# Designing a nanobody against a Rhodosorus marinus phosphatase-domain protein

The surface covered by this nanobody is mostly helical, with a little strand and loop alongside. It belongs to the tyrosine specific protein phosphatases domain-containing protein of Rhodosorus marinus. All structures, and all verdicts on whether binding rises, falls or holds, come from computation rather than measurement.

Target sequence, possibly one domain of the protein: MGLNIERFDEDYLYGTGTPDKNFVHEYGIRSLLYLVPEYETGYLKNMGNNAEALSLKYAYLPVDAGKVNPELAEKACTILAGLPTPCLVECASGRRAGAILSIYDARKHNLTPNEAEQKAKQLGLTFLSSPALLPWAMAAIESTSTK

Starting nanobody: QVQLQESGGGLVQAGGSLRLSCAASERTSSTNAMGWFRQGPGKEREFAAAISWYVDITYYADSVKGRFTISRDNDKNTVYLQMNSLKPDDTAVYYCAAIRILYKLRGRLVFRYAYWGQGTQVTVSS

In silico complex, binder last:
Amino acid sequence: MGLNIERFDEDYLYGTGTPDKNFVHEYGIRSLLYLVPEYETGYLKNMGNNAEALSLKYAYLPVDAGKVNPELAEKACTILAGLPTPCLVECASGRRAGAILSIYDARKHNLTPNEAEQKAKQLGLTFLSSPALLPWAMAAIESTSTK
Amino acid sequence: QVQLQESGGGLVQAGGSLRLSCAASERTSSTNAMGWFRQGPGKEREFAAAISWYVDITYYADSVKGRFTISRDNDKNTVYLQMNSLKPDDTAVYYCAAIRILYKLRGRLVFRYAYWGQGTQVTVSS
Repeated sequence: MGLNIERFDEDYLYGTGTPDKNFVHEYGIRSLLYLVPEYETGYLKNMGNNAEALSLKYAYLPVDAGKVNPELAEKACTILAGLPTPCLVECASGRRAGAILSIYDARKHNLTPNEAEQKAKQLGLTFLSSPALLPWAMAAIESTSTK
Repeated sequence: QVQLQESGGGLVQAGGSLRLSCAASERTSSTNAMGWFRQGPGKEREFAAAISWYVDITYYADSVKGRFTISRDNDKNTVYLQMNSLKPDDTAVYYCAAIRILYKLRGRLVFRYAYWGQGTQVTVSS
């Protein structure tokens, strides 16, 4: 039992662990985005093969919280836009996944950084406590806000 | 600022092929993809195809899917549009754009344009 998954919305789930056939069938998962860098303790080297065995569209985008930049937000959003939904976004605890989904969601709903932060609080997203991820996510959201 | 240089347009018979190229002077954090848009006679400009700067993820309008292929050469900051099985309805000015893809909704990309090329004419004769 290593699977710890939360729902972001009707299209996205996030968390950690290795999904199995029962989970994929129950939630109708169509794709998986994995965020753990190869050099990080806890990297699951078989995640891509496991996803393919479950007939999931698989994408890999390593996210190191200490090395985030504006380009990373753009990469994440193009990947998410290209993946079928429902999509599971995974990292070691769900923190990085939550930040990325908040950026993407804010673009979809044209949220300001303040609005996105309030939504993240309501969802209990843990990147709000990250001194690296929080300002990065808010800057990425601000860069596309029209308000 | 990004400058876009397009090439490869021209006159071709129906059923033929053309390959368009677009070189970008640089990549910026304000864009995440390159795309091709087209404007036919009496029509509004429409999306045709796009490709991510970073990954081999491509996006196509239904009207060109299966006939057009977008690709990129990262070393040259260049994208290509291979257009096969051309029809007279494909006649248009084709514009390259450096864009920011925001999200997808019901299979349709929502994006912003940051930079545009000057356009290249493609004419498909019957």

Numbering is sequential along each chain, with no antibody scheme. Each round modifies the parent, the best design so far. The starting nanobody has no reliably modelled position on the target.

## Round 1: R27G, I101M, Y103K, L105E

What happens with R27G in CDR1 and I101M, Y103K and L105E in CDR3?

Prediction: The variant is predicted to bind worse. Neither it nor the parent docks convincingly, so contacts cannot explain the drop.

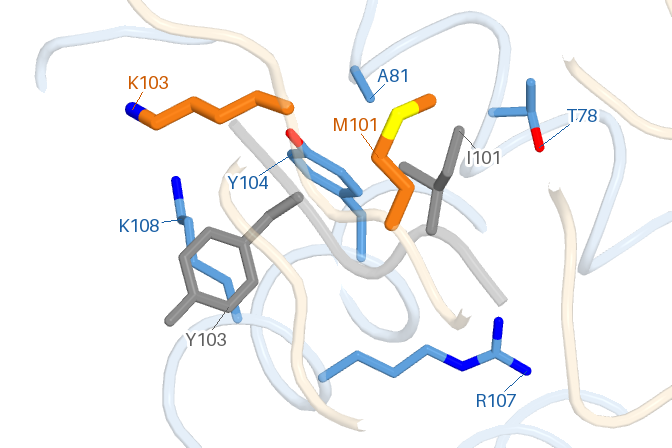
Y103K and I101M near target T78, A81, Y104, R107 and K108, with old side chains gray, new ones orange and target residues blue. Only one of the repeated predictions is pictured each time, with dashes for its possible hydrogen bonds; the text follows the consensus of the predictions, so the two can differ.

## Round 2: Y59K, R112Y

How do Y59K in CDR2 and R112Y in CDR3 fare?

Prediction: The modelled interaction gets weaker. An aromatic ring and a positive charge effectively trade places, but the pose remains too uncertain to interpret.

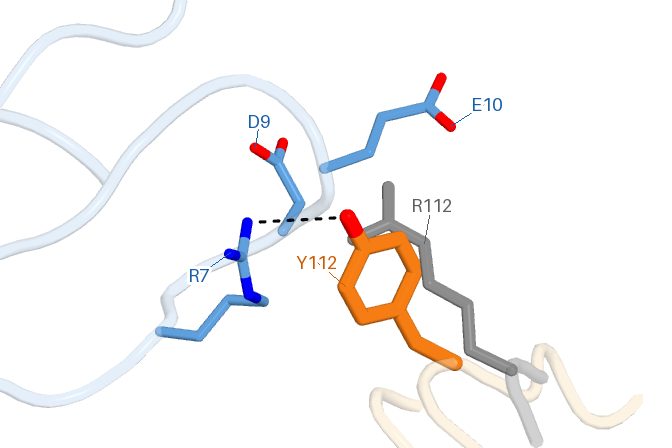
R112Y with target R7, D9 and E10, the old binder laid onto the new pose.

## Round 3: Y103Q, R112L

What about Y103Q and R112L, both in CDR3?

Prediction: This pair comes out behind in the prediction. There is still no dependable interface, and the starting design remains the parent.

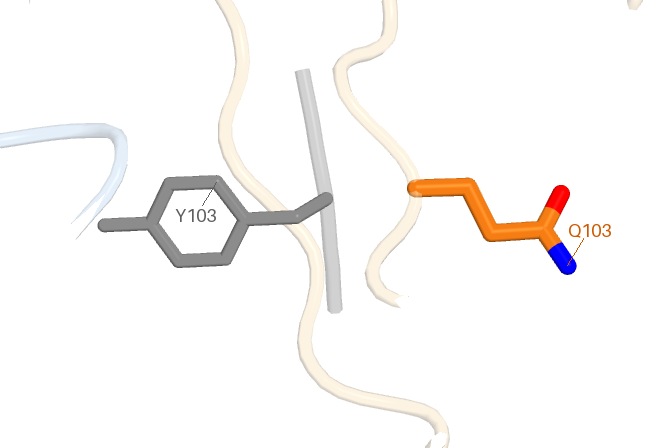
Y103Q with the old binder laid onto the new pose and no target residue near enough to draw.

## Round 4: N32G

What does removing a CDR1 side chain with N32G do?

Prediction: The variant is predicted to bind better and becomes the parent. A credible pose appears, although G32 makes no lasting target contact. The effect may be indirect, through the shape of the loop.

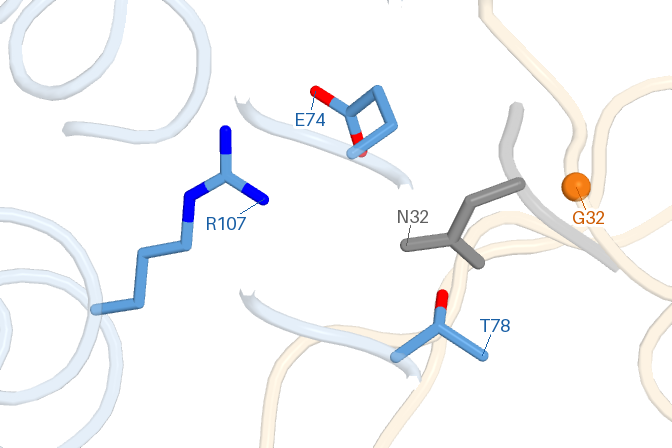
N32G near target E74, T78 and R107.

## Round 5: G32L, R106G

How does G32L in CDR1 combine with R106G in CDR3?

Prediction: The modelled interaction gets much weaker. The pose becomes unreliable, yet neither parent residue holds a steady target contact, so no lost side-chain interaction accounts for it.

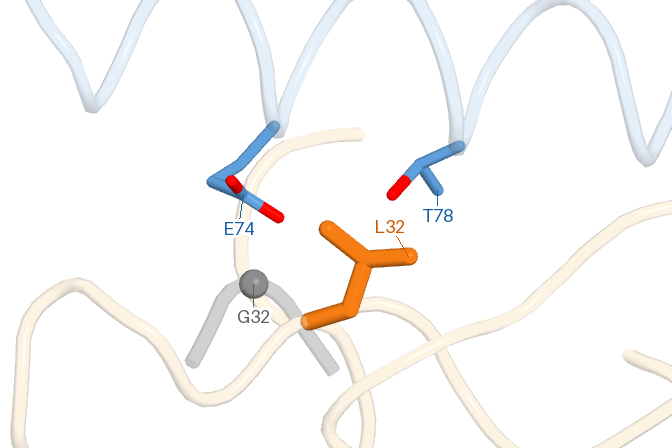
G32L near target E74 and T78.

## Round 6: Y103G

What follows when Y103G strips a ring from CDR3?

Prediction: The replacement is predicted to be harmless but no gain, so the parent stays. Binder Y103 lies against target Y104, R107 and K108, whereas glycine only grazes A81, Y104 and K108. Binder K104 also loses its hydrogen bond to the target A81 backbone, and binder R112 its packing against T144. New contacts may compensate: binder Y54 reaches target E71 and E74, and binder L102 reaches R107.

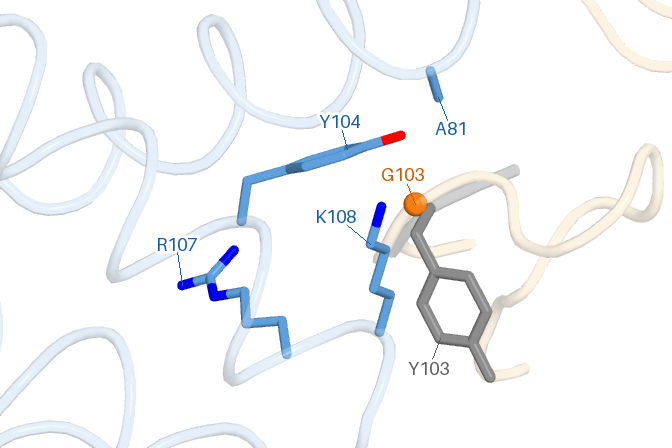
Y103G with target A81, Y104, R107 and K108.

## Round 7: S29T

What is the effect of the extra methyl group of S29T in CDR1?

Prediction: Predicted binding is about the same. Both serine and threonine rest against target E71, so the methyl finds no new partner. The parent is unchanged.

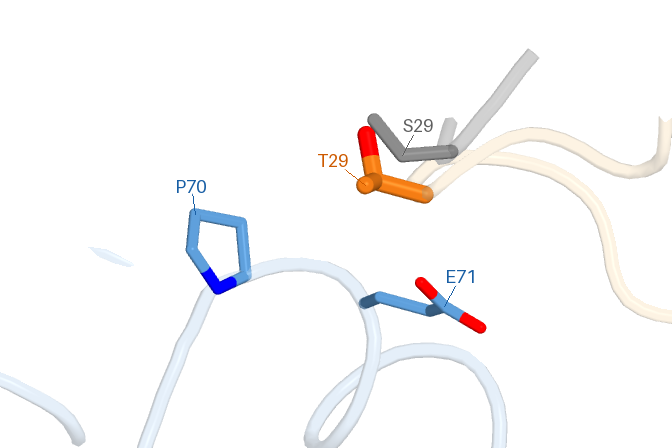
S29T beside target P70 and E71.

## Round 8: Y54D, R112Y

How do Y54D in CDR2 and R112Y in CDR3 compare with the parent?

Prediction: The variant is a far poorer predicted binder, with no trustworthy pose. In the parent, binder Y54 leans on target K75, while binder R112 touches target T144 and hydrogen-bonds to its backbone. Aspartate lacks the ring's broad surface and tyrosine lacks arginine's flexible, charged tip. Either loss could matter.

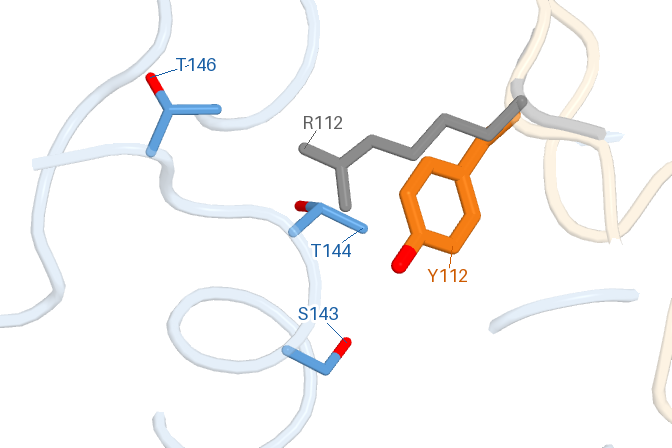
R112Y near target S143, T144 and T146, the variant laid onto the earlier design's pose.

## Round 9: Y54D, I57L, I101L, K104R

What if Y54D and I57L in CDR2 accompany I101L and K104R in CDR3?

Prediction: The set is predicted to be very harmful, and the docking becomes uncertain. In the parent, binder Y54, I57 and I101 meet target K75, G82 and T78, respectively. Binder K104 grips target A81 and makes a backbone hydrogen bond to target Y104. Y54D is shared with round 8, making it a suspect, but it is never tested alone.

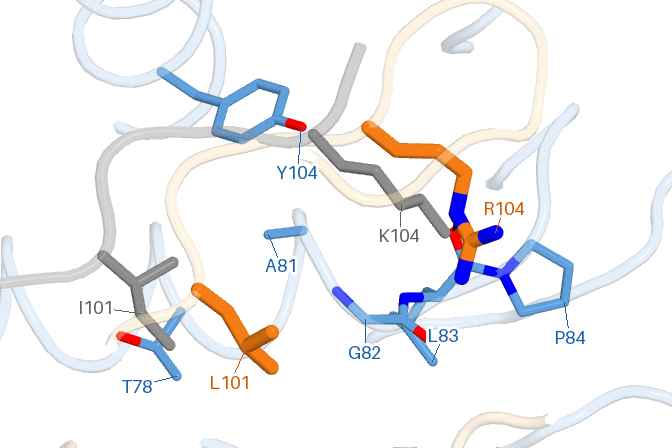
K104R and I101L with target T78, A81, G82, L83 and Y104.

## Round 10: L102V

How does CDR3 respond to L102V, a side chain one carbon shorter?

Prediction: The variant is predicted to bind much worse. Binder L102 sits against target T144, and with valine the pose is no longer dependable. Valine may fall short of this surface, or its branching next to the backbone may distort the loop.

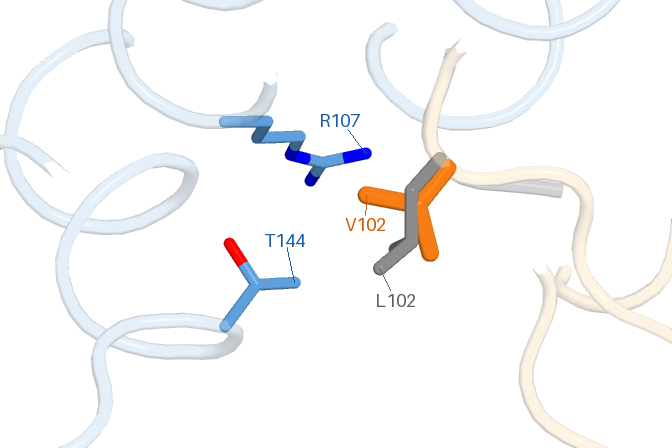
L102V with target R107 and T144.

## Round 11: Y103G, R106G

What do two CDR3 glycines, Y103G and R106G, do together?

Prediction: The pair comes out ahead in the prediction and is carried forward. As in round 6, G103 gives up the ring's contacts with the target Y104–K108 stretch, binder Y54 gains E71 and binder L102 gains R107. Binder L105 now also meets target K108. Binder S29 loses target E71, K104 its hydrogen bond to A81, and R112 its packing against T144.

Since Y103G alone is neutral, R106G makes the difference in this setting. Neither residue at binder position 106 steadily touches the target, so the benefit may come from loop flexibility, which evidently is not enough in round 5.

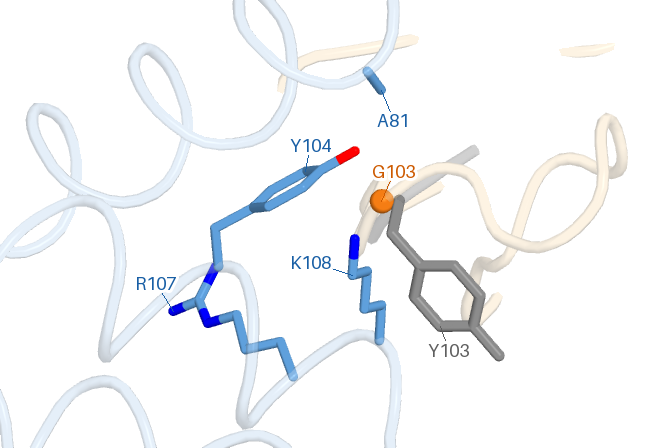
Y103G with target A81, Y104, R107 and K108.

## Round 12: I57V, L105F

What results from shrinking a CDR2 residue with I57V while enlarging a CDR3 residue with L105F?

Prediction: The modelled interaction gets weaker. Binder I57 spans target I79 and G82, but valine keeps only G82. Binder L105 nestles against target K108 and H109, while phenylalanine shifts to Y104, R107 and K108. Binder R100 also loses its packing against target T144. The lost I79 and H109 contacts are both plausible costs.

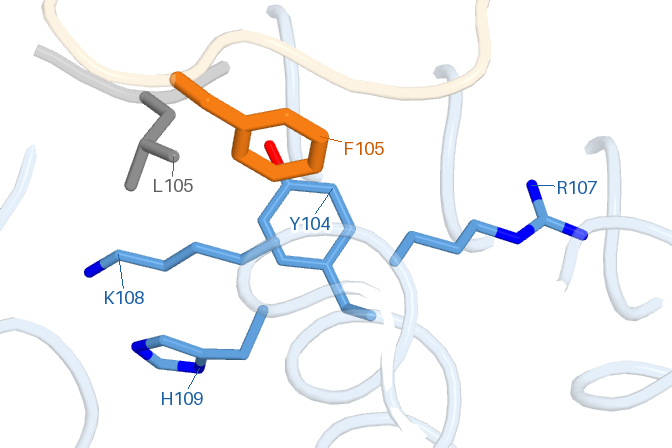
L105F with target Y104, R107, K108 and H109.

## Round 13: G103Y, K104R

What happens in CDR3 when G103Y restores the ring alongside K104R?

Prediction: The variant is a poorer predicted binder. The tyrosine again covers target Y104, R107 and K108, the arginine adds hydrogen bonds to the backbone of target A81 and L83, and binder S29 regains E71. However, binder I57 leaves target I79, and binder Y59 loses both A81 and a hydrogen bond to the T78 backbone. Gains in CDR3 seem to come at the expense of CDR2.

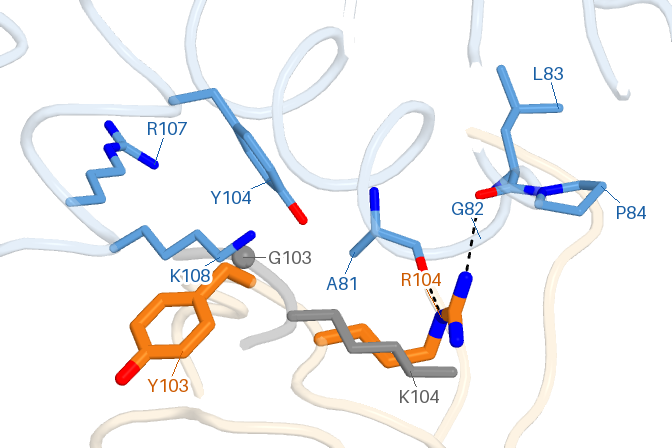
K104R and G103Y with target A81, L83, Y104, R107 and K108.

## Round 14: S29V, I57Y

How do S29V in CDR1 and I57Y in CDR2 fare?

Prediction: The variant is predicted to bind better and becomes the parent. Binder S29 only brushes target E74, whereas valine settles against P70 and E71. Binder Y57 keeps target G82 and trades I79 for K57 and L83, while binder R100 loses its packing against E74. Both replacements offer more nonpolar surface, and either could supply the gain.

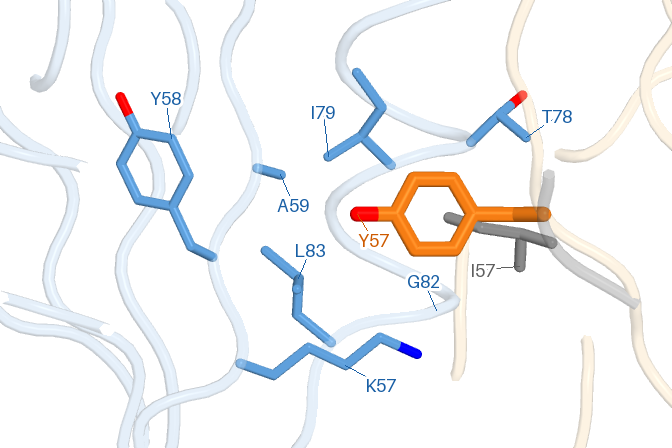
I57Y with target K57, T78, I79, G82 and L83.

## Round 15: S52I, R100K

What comes of S52I in CDR2 with the charge-preserving R100K in CDR3?

Prediction: The variant falls far behind in the prediction. Binder R100 forms a salt bridge with target E74, hydrogen-bonds to S143, including its backbone, and touches T144, despite the like charge of R107 nearby. Lysine keeps only the salt bridge, probably because one amino group cannot bridge as many partners as arginine's forked tip.

Binder I52 presses on target T78, which serine hardly reaches, but binder I101 loses that same residue. Crowding may therefore share the blame.

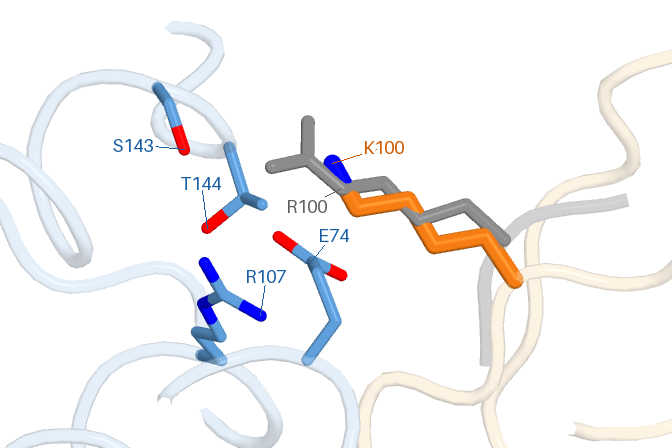
R100K with target E74, R107, S143 and T144.

## Round 16: G103T, R112K

What about G103T and R112K, both in CDR3?

Prediction: The pair is predicted to be very harmful, leaving no reliable pose. In the parent, binder G103 skims target A81, Y104 and K108, and binder R112 hydrogen-bonds to the T144 backbone. Lysine may miss that bond, or threonine's branching may strain the loop. Size alone is an unlikely cause, since position 103 has accommodated tyrosine.

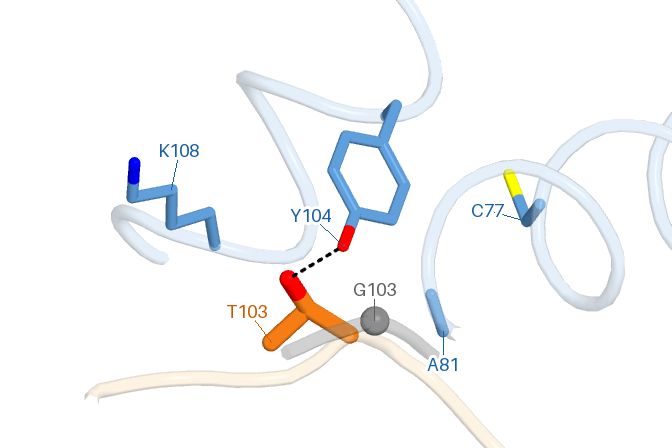
G103T with target C77, A81, Y104 and K108.

## Round 17: V29S, G32L, Y54F, Y113P

What happens with V29S and G32L in CDR1, Y54F in CDR2 and Y113P in CDR3?

Prediction: The modelled interaction gets stronger, and all four replacements are kept. Binder L32 lies against target E74 and K75, where glycine has no steady contact. The ring at binder position 54, without its hydroxyl, shifts from target E71, E74 and K75 to K75, T78 and I79, a less charged patch that should suit phenylalanine.

Binder S29 keeps target E71 but not P70, and position 113 has no lasting contact before or after. Binder V55 loses target I79, and binder R100 its packing against T144. No single replacement can take the credit, and the contrast with round 5 suggests that the value of G32L depends on the surrounding residues.

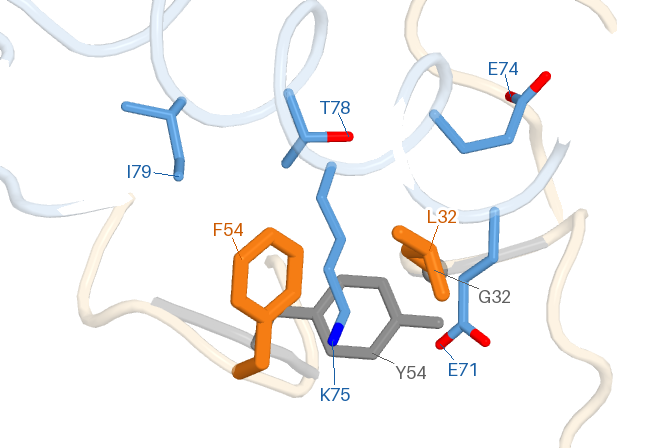
Y54F and G32L with target E71, E74, K75, T78 and I79, the old binder laid onto the new pose.

## The best design

The round 17 design is the best overall. It is predicted to bind far better than the start, with a confidently modelled interface, and carries N32L, Y54F, I57Y, Y103G, R106G and Y113P.

Final nanobody: QVQLQESGGGLVQAGGSLRLSCAASERTSSTLAMGWFRQGPGKEREFAAAISWFVDYTYYADSVKGRFTISRDNDKNTVYLQMNSLKPDDTAVYYCAAIRILGKLGGRLVFRPAYWGQGTQVTVSS

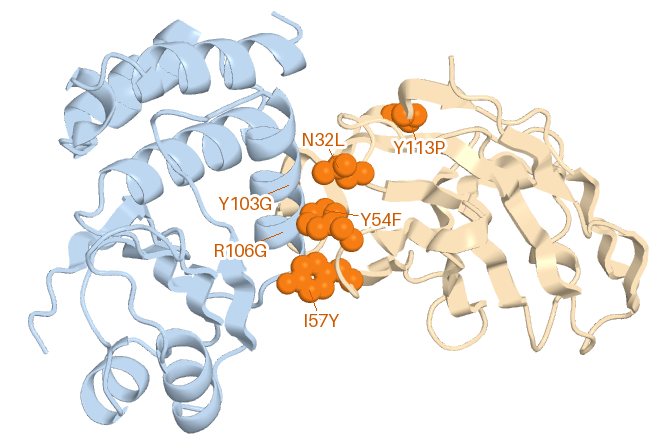
The whole final complex, with the target pale blue, the binder pale orange and side chains that differ from the start as orange spheres.

## What this target wants from a binder

The predictions favor nonpolar and aromatic side chains along the target's E71–G82 helix. Binder L32 covers E74 and K75, F54 covers K75, T78 and I79, and I101 meets T78. Binder Y57 reaches target K57, I79 and G82, with binder Y59 also on G82. Binder position 29, beside target E71, tolerates serine, threonine or valine.

In CDR3, the predictions favor arginine at 100, linking target E74 and S143, and at 112, bonding to the T144 backbone. They favor leucine at 102, against target R107 and T144, and at 105, against K108 and H109. Binder K104 holds target A81 and Y104, with glycines favored together at binder positions 103 and 106.

The clearest replacement to avoid is L102V, which is predicted to be very harmful by itself. Y54D, R100K, K104R and every replacement of R112 appear only in poorer predicted binders, though always with other changes. Keeping a side chain's charge or nonpolar character does not guarantee that predicted binding survives on this surface.